# Nanobody variants against the ParE toxin

The target was the ParE toxin of the bacterial type II toxin-antitoxin system parDE.

Target sequence: MKVTFLKIAEAELDDAFEYYESVQNGLGFRFLTEVELSKARIQHFPFSYGERGKYSRRCLVQNLPYGLIYQYMEHKKEILIVAVSHLHRVPDYWSDHQCFH

Starting nanobody, numbered sequentially rather than by an antibody scheme: EVQLLESGGGEVQPGGSLRLSCAASGFTLSDYMMSWYRQAPGKQREWVSHIFKYGLTQYAESVKGRFTISRDNAKNTLYLQMSSLRAEDTAVYYCARQKVTFLGLDQVWGQGTLVTVKP

Co-folded model of the target and the binder:
């Protein structure tokens, strides 16, 4: 199953990595490991995670206050990550992140 | 086309100093987190230092107070100033560019430069 990130979500991922690495060496790399595990759970169970606004779902990154906000395009067997979001951010800020359908 | 080229390694006496350079080409160095790693013979590669995009620096405990990471954005070059060198600092030193993409962590490594501290 194909997983793609919007450019803005990719930038959020890189910013989070740098943030955690700046707090403690190795913590950014642990964050990336947890993100990869979350991507794998979405790929295996794309409908199992709760909806967050229109057309999007959120899979939590375990042990860290981040979630992957994604859309599942079932007819294409594709997952689009539209945000890598800190849990305390305003809900649905990603609603202006665009993709072509 | 993206390349990192380390230089400045050599032999030095204990207590001596060296300055390592890492010339970057194909990208703007200040747009990335840059790092130094080192690998002694028969050992795993270990982290030495980071400089983050906005200039914050971080050091391994074993080198803190002796090594200084810096960059010259006009020359697109990363530096590691090493002082009070010890035998355990003998290693090949690598600079690295690190960025996260949707494919995962993207790392670009230099070829390394050897630092030998005579016992």
């Amino acid at each position: 199953m194909k997983v793609t990130f919007l450019k803005i979500a990719e930038a959020e991922l890189d910013d989070a990595f740098e943030y955690y690495e700046s707090v403690q060496n190795g913590l950014g790399f642990r964050f990336l490991t947890e993100v990869e595990l979350s991507k794998a759970r979405i790929q295996h169970f794309p409908f199992s995670y709760g909806e967050r606004g229109k057309y999007s779902r959120r899979c939590l990154v375990q042990n860290l206050p981040y979630g992957l906000i994604y859309q599942y395009m079932e007819h294409k067997k594709e997952i689009l990550i539209v945000a890598v979001s800190h849990l305390h951010r305003v809900p649905d800020y990603w609603s202006d992140h665009q993709c072509f359908h | 086309e993206v390349q990192l080229l380390e230089s400045g390694g050599g032999e030095v006496q204990p207590g001596g100093s060296l300055r390592l350079s890492c010339a970057a080409s194909g990208f703007t160095l200040s747009d990335y987190m840059m790092s130094w790693y080192r690998q002694a013979p028969g050992k795993q590669r270990e982290w030495v230092s980071h400089i983050f995009k906005y200039g914050l620096t971080q050091y391994a405990e074993s080198v803190k107070g002796r090594f200084t990471i810096s960059r010259d954005n006009a020359k697109n070059t990363l530096y590691l100033q090493m002082s009070s060198l010890r035998a355990e600092d003998t290693a090949v030193y690598y600079c690295a560019r690190q960025k996260v993409t949707f494919l995962g962590l993207d790392q670009v490594w230099g070829q390394g430069t050897l630092v030998t501290v005579k016992p």

None of these binders was made or assayed; all structures and binding effects were computed predictions.

## 1. Glycine in place of Phe102

Glycine in place of Phe102, in the binder's CDR3, was predicted to enhance affinity. The phenylalanine had rested against target Phe5 and Glu10. Glycine gave up that packing, and binder Thr101 stopped packing against Glu10, but the backbone at 102 kept its hydrogen bond to Glu10 and added one to target Lys39. Removing the side chain may have let the loop settle where its backbone could reach both. This became the working design.

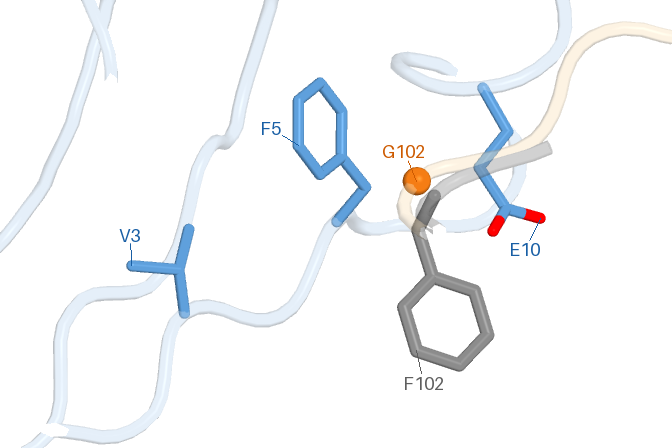
Glycine (orange) in place of binder Phe102 (gray), with target Val3, Phe5 and Glu10 in blue. Only one of the repeated predictions is pictured each time, with dashes for its possible hydrogen bonds; the text counts only contacts that most of the models share.

## 2. Leucine in place of Gly104

According to the model, leucine in place of Gly104 likely diminished binding. This CDR3 glycine had only grazed target Glu36, and leucine found no lasting partner. Binder Leu103 gained packing against target Phe5, Leu13 and Val35, but binder His50 lost its hold on target Glu21, and Gly102 its bond to Lys39. The added bulk seems to have rearranged the loop at a net cost, and Gly104 stayed.

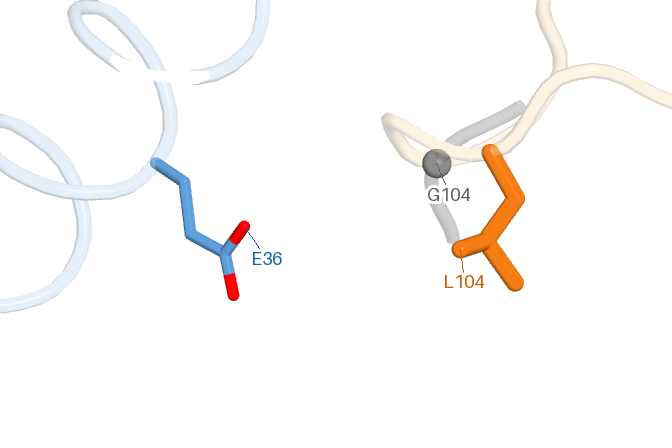
Leucine in place of binder Gly104, with target Glu36.

## 3. Leucine in place of Gln58

In predicted binding, leucine in place of Gln58 tied with the working design. The CDR2 glutamine had hydrogen-bonded to the backbone of target Glu21, whereas leucine lay against Gln24 and Asn25 in a target loop. The new packing plausibly made up for the lost bond. The mutation was not carried forward.

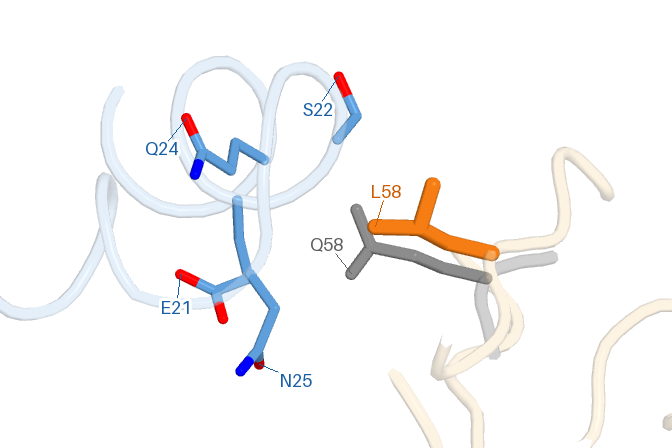
Leucine in place of binder Gln58, with target Glu21, Ser22, Gln24 and Asn25.

## 4. Arginine in place of Phe52

The design with arginine in place of Phe52 was predicted to bind worse. The CDR2 ring had covered Glu18, Glu21 and Ser22 on a target helix. Arginine kept only Glu18, adding a salt bridge to it, while hydrogen bonds from binder His50 to target Glu21 and Asn25, and from binder Gln58 to the Glu21 backbone, disappeared. Pairing charges apparently did not repay the disturbance, and Phe52 stayed.

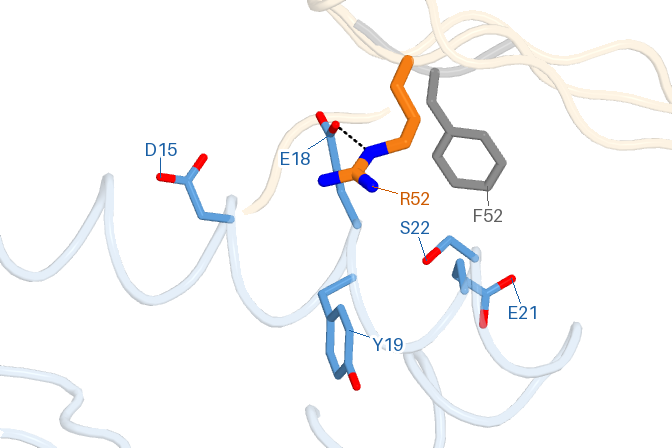
Arginine in place of binder Phe52, with target Asp15, Glu18, Tyr19, Glu21 and Ser22.

## 5. Lysine in place of Phe52

Lysine in place of Phe52 made for a far worse predicted binder than the working design. Like arginine, it packed only against target Glu18 and cost binder His50 its hydrogen bonds. It formed no salt bridge in return, which may explain the larger penalty. The mutation was dropped.

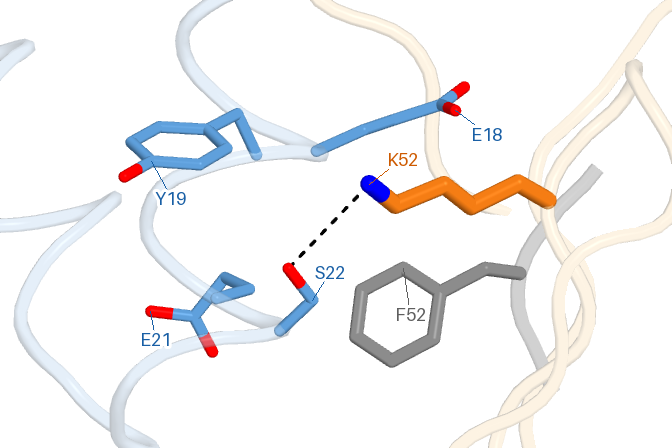
Lysine in place of binder Phe52, with target Glu18, Tyr19, Glu21 and Ser22.

## 6. Asparagine in place of Phe52

Asparagine in place of Phe52 was roughly neutral for computed affinity. The short amide hardly reached target Glu18, and binder His50 and Gln58 lost the same hydrogen bonds as with arginine. The contacts did not explain this tolerance, which suggested that those lost bonds alone could not account for the arginine and lysine results. The working design kept Phe52.

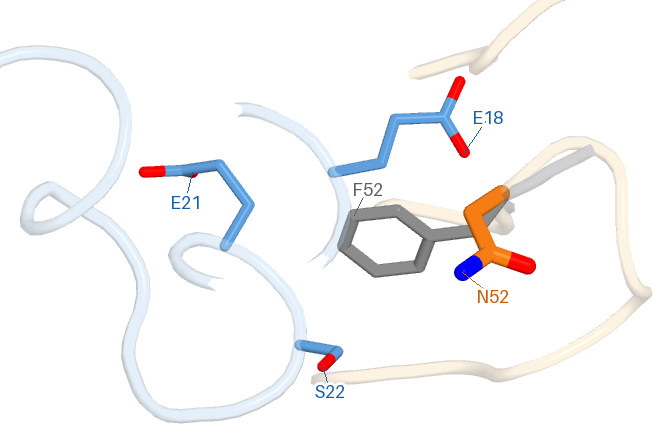
Asparagine in place of binder Phe52, with target Glu18, Glu21 and Ser22.

## 7. Lysine in place of Gly102

The model indicated that lysine in place of Gly102 likely weakened binding. Lysine behaved much like the original phenylalanine, lying against target Phe5 and Glu10 and keeping the backbone hydrogen bond to Glu10, but lacking the one to target Lys39. A side chain here may have kept the loop from the shape that glycine allowed. Gly102 was retained.

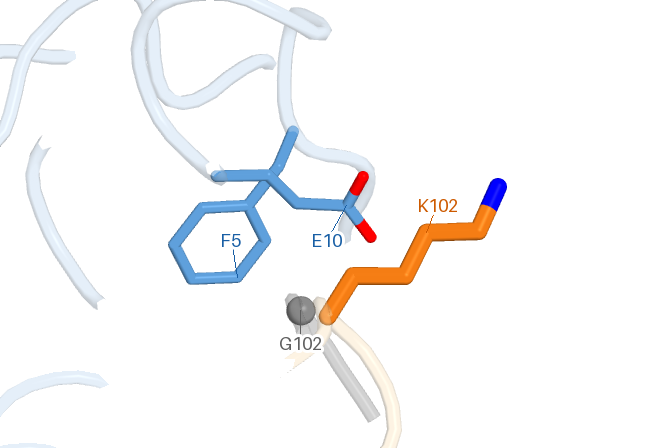
Lysine in place of binder Gly102, with target Phe5 and Glu10.

## 8. Aspartate in place of Val100

Between aspartate in place of Val100 and the working design, the predicted advantage went to the working design by a wide margin. This CDR3 valine had nestled against target Leu13, Asp14, Phe17 and Leu32, with a backbone hydrogen bond to Asp14. The variant could not be placed reliably on the target, so its contacts were unknown. Burying a negative charge in a largely hydrophobic patch, beside another aspartate, was probably costly. Val100 stayed.

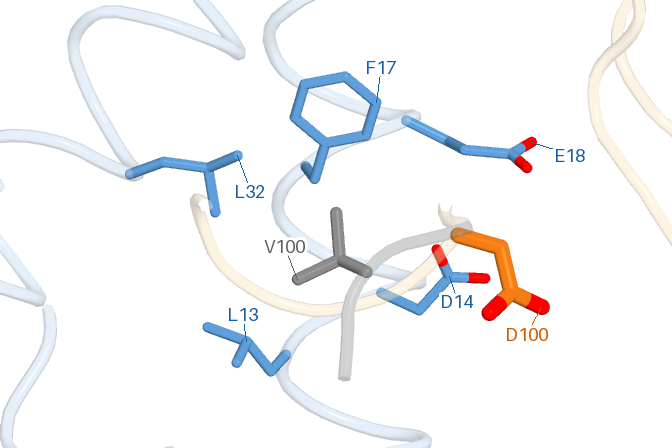
Aspartate in place of binder Val100, laid onto the earlier design's pose, with target Leu13, Asp14, Phe17, Glu18 and Leu32.

## 9. Glutamine in place of Val100

The design with glutamine in place of Val100 was expected to bind far worse. Again the model gave no dependable arrangement of the complex. Because glutamine is uncharged, the shared problem was probably polarity: an amide gives up favorable contacts with water and gets little back from the target's leucines and phenylalanine. The working design was unchanged.

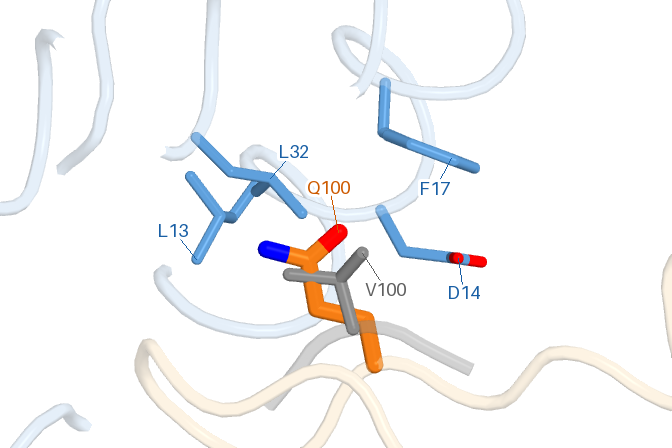
Glutamine in place of binder Val100, with target Leu13, Asp14, Phe17 and Leu32.

## 10. Tyrosine in place of Phe52

Tyrosine in place of Phe52 made for a worse binder in the model. The ring still covered target Glu18, Glu21 and Ser22, and tyrosine added hydrogen bonds to the backbone of Glu21 and Ser22. Binder His50, however, lost both its hydrogen bonds and its packing against Glu21. Asparagine had been tolerated without those bonds, so the lost packing, perhaps from crowding by the hydroxyl, may have mattered more here. Phe52 was kept.

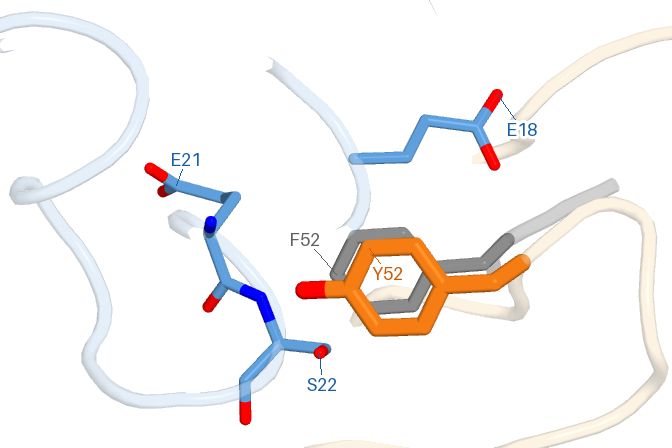
Tyrosine in place of binder Phe52, with target Glu18, Glu21 and Ser22.

## 11. Tyrosine in place of Gly102

Tyrosine in place of Gly102 was predicted to reduce affinity. Its ring met target Phe5 and its backbone still bonded to Glu10, but the bond to target Lys39 was gone. Phenylalanine, lysine and tyrosine had all touched Phe5 while missing Lys39, suggesting that backbone geometry counted for more here than side-chain packing. Gly102 remained.

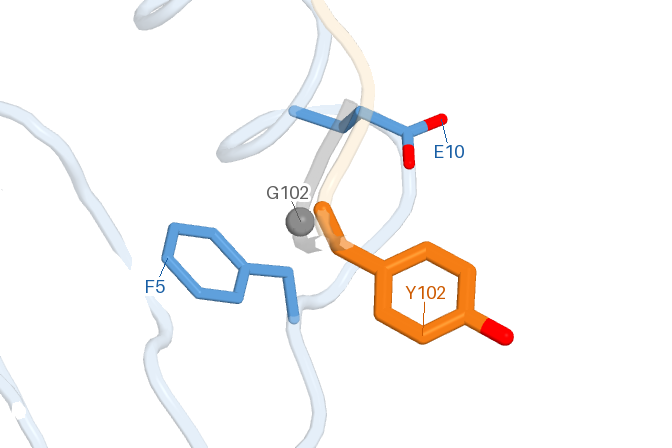
Tyrosine in place of binder Gly102, with target Phe5 and Glu10.

## 12. Asparagine in place of Leu56

By the model's account, asparagine in place of Leu56 likely enhanced binding. At this CDR2 position both residues merely brushed target Ser22, so the contacts did not explain the gain. One possibility was that a small polar side chain suited the edge of the interface better than a hydrophobic one. Asn56 joined Gly102 in the working design.

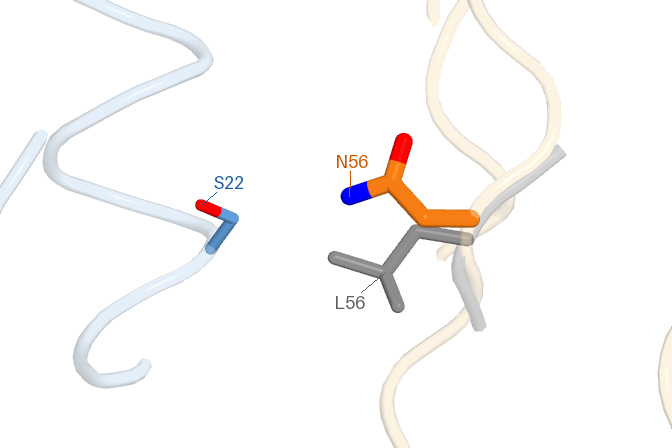
Asparagine in place of binder Leu56, with target Ser22.

## 13. Tyrosine in place of Lys53

When tyrosine in place of Lys53 was set against the working design, predicted binding strongly favored the working design. The CDR2 lysine had formed salt bridges with target Asp14 and Asp15, besides packing against Glu18 and bonding to it through its own backbone. Tyrosine kept the packing and hydrogen-bonded to Asp15, but the salt bridges and backbone bond were lost. Binder Leu105 gained contact with target Phe17, apparently little compensation for removing a positive charge from this acidic cluster. Lys53 stayed.

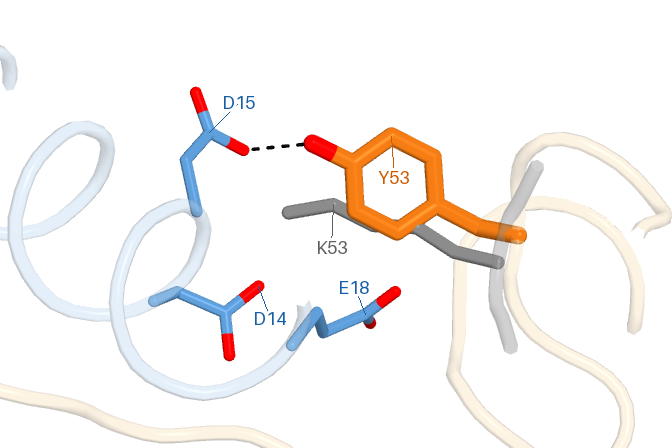
Tyrosine in place of binder Lys53, with target Asp14, Asp15 and Glu18.

## 14. Arginine in place of Phe52, alongside Asn56

With Asn56 now present, the design carrying arginine in place of Phe52 was predicted to bind far worse. Arginine again formed a salt bridge with target Glu18 and this time hydrogen-bonded to Ser22, while binder Leu105 gained contact with target Phe17. The ring's packing against Glu21 and Ser22 was lost, as were the bonds from binder His50 and Gln58 to Glu21. A long cation again seemed a poor fit, though the contacts did not explain the steeper drop. The mutation was set aside.

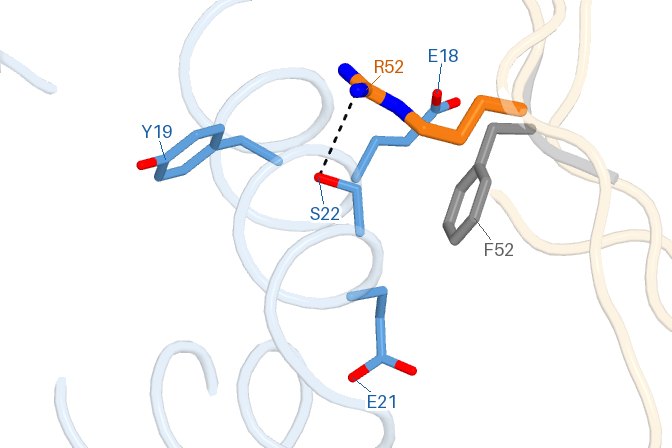
Arginine in place of binder Phe52, with target Glu18, Tyr19, Glu21 and Ser22.

## 15. Methionine in place of Val100

Methionine in place of Val100 made for a better predicted binder. It kept valine's contacts with target Leu13, Phe17 and Leu32 and reached further, to Phe31 and Val35. It no longer packed against target Asp14, but the backbone hydrogen bond survived. Binder Met33 shifted its packing from target Glu18 to Glu21 and gained a backbone bond to Glu18, and binder Leu105 met Phe17. A longer, flexible nonpolar chain probably filled the hydrophobic patch more fully, without the polarity of glutamine. Met100 entered the working design.

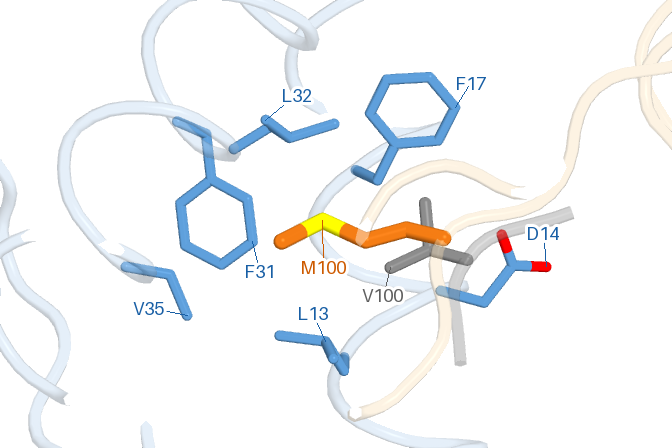
Methionine in place of binder Val100, with target Leu13, Asp14, Phe17, Phe31, Leu32 and Val35.

## 16. Isoleucine in place of Thr101

Isoleucine in place of Thr101 sharply reduced modelled affinity. The CDR3 threonine had only skimmed target Glu10 and Leu13, and isoleucine skimmed Glu10 alone. Elsewhere, binder Met33 reverted to its earlier contacts and binder Tyr54 lost a hydrogen bond to target Asp15, while binder Gln58 and Met100 gained packing against target Ser22 and Asp14, respectively. These shifts did not clearly explain so large a loss; threonine may have helped shape the loop. Thr101 was kept.

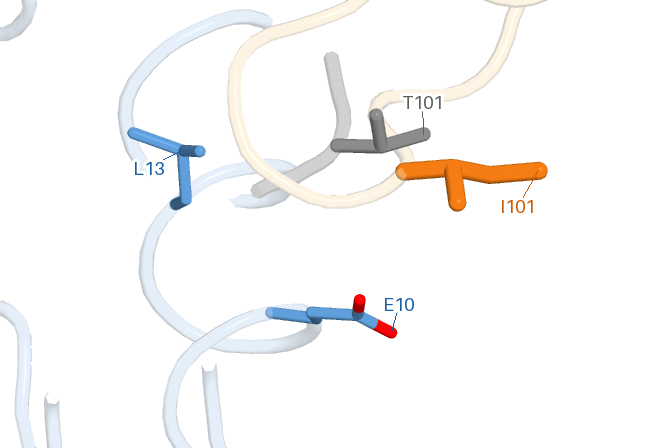
Isoleucine in place of binder Thr101, with target Glu10 and Leu13.

## The final design

The best design overall was design 15, which combined Asn56, Met100 and Gly102 and was predicted to bind far better than the starting nanobody.

Final sequence: EVQLLESGGGEVQPGGSLRLSCAASGFTLSDYMMSWYRQAPGKQREWVSHIFKYGNTQYAESVKGRFTISRDNAKNTLYLQMSSLRAEDTAVYYCARQKMTGLGLDQVWGQGTLVTVKP

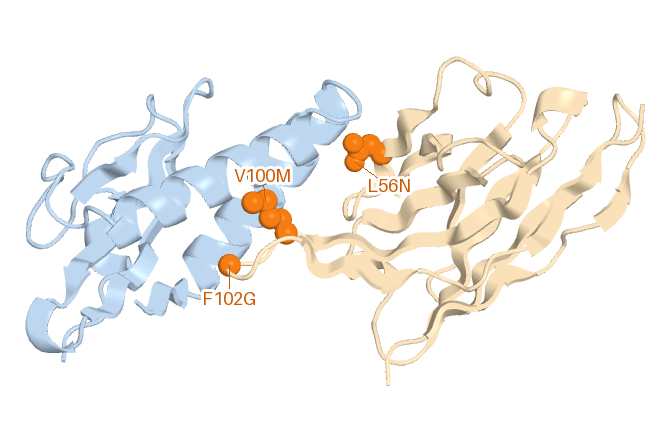
The whole final complex, with the target in pale blue, the binder in pale orange and the side chains that differ from the start as orange spheres.

## What the target wants from a binder

The predictions favored a nonpolar side chain at binder position 100, facing target Leu13, Phe17, Phe31, Leu32 and Val35, with methionine ahead of valine. They also favored a positive charge at binder position 53, opposite target Asp14 and Asp15. Binder Lys99 paired with Asp14 too, and binder Met33, Trp47, His50 and Leu105 supplied further contacts, though none of these was varied.

In CDR3, the predictions favored glycine at 102 and 104 and threonine at 101, probably for the sake of loop shape. In CDR2, they favored phenylalanine at 52, lying across target Glu18, Glu21 and Ser22, although asparagine did about as well. Asparagine beat leucine at 56, and position 58 accepted either glutamine or leucine.

The changes to avoid, by these predictions, were polar or charged residues at 100, larger side chains at 102 and 104, isoleucine at 101, loss of the charge at 53, and arginine, lysine or tyrosine at 52, even where they added a salt bridge or hydrogen bond.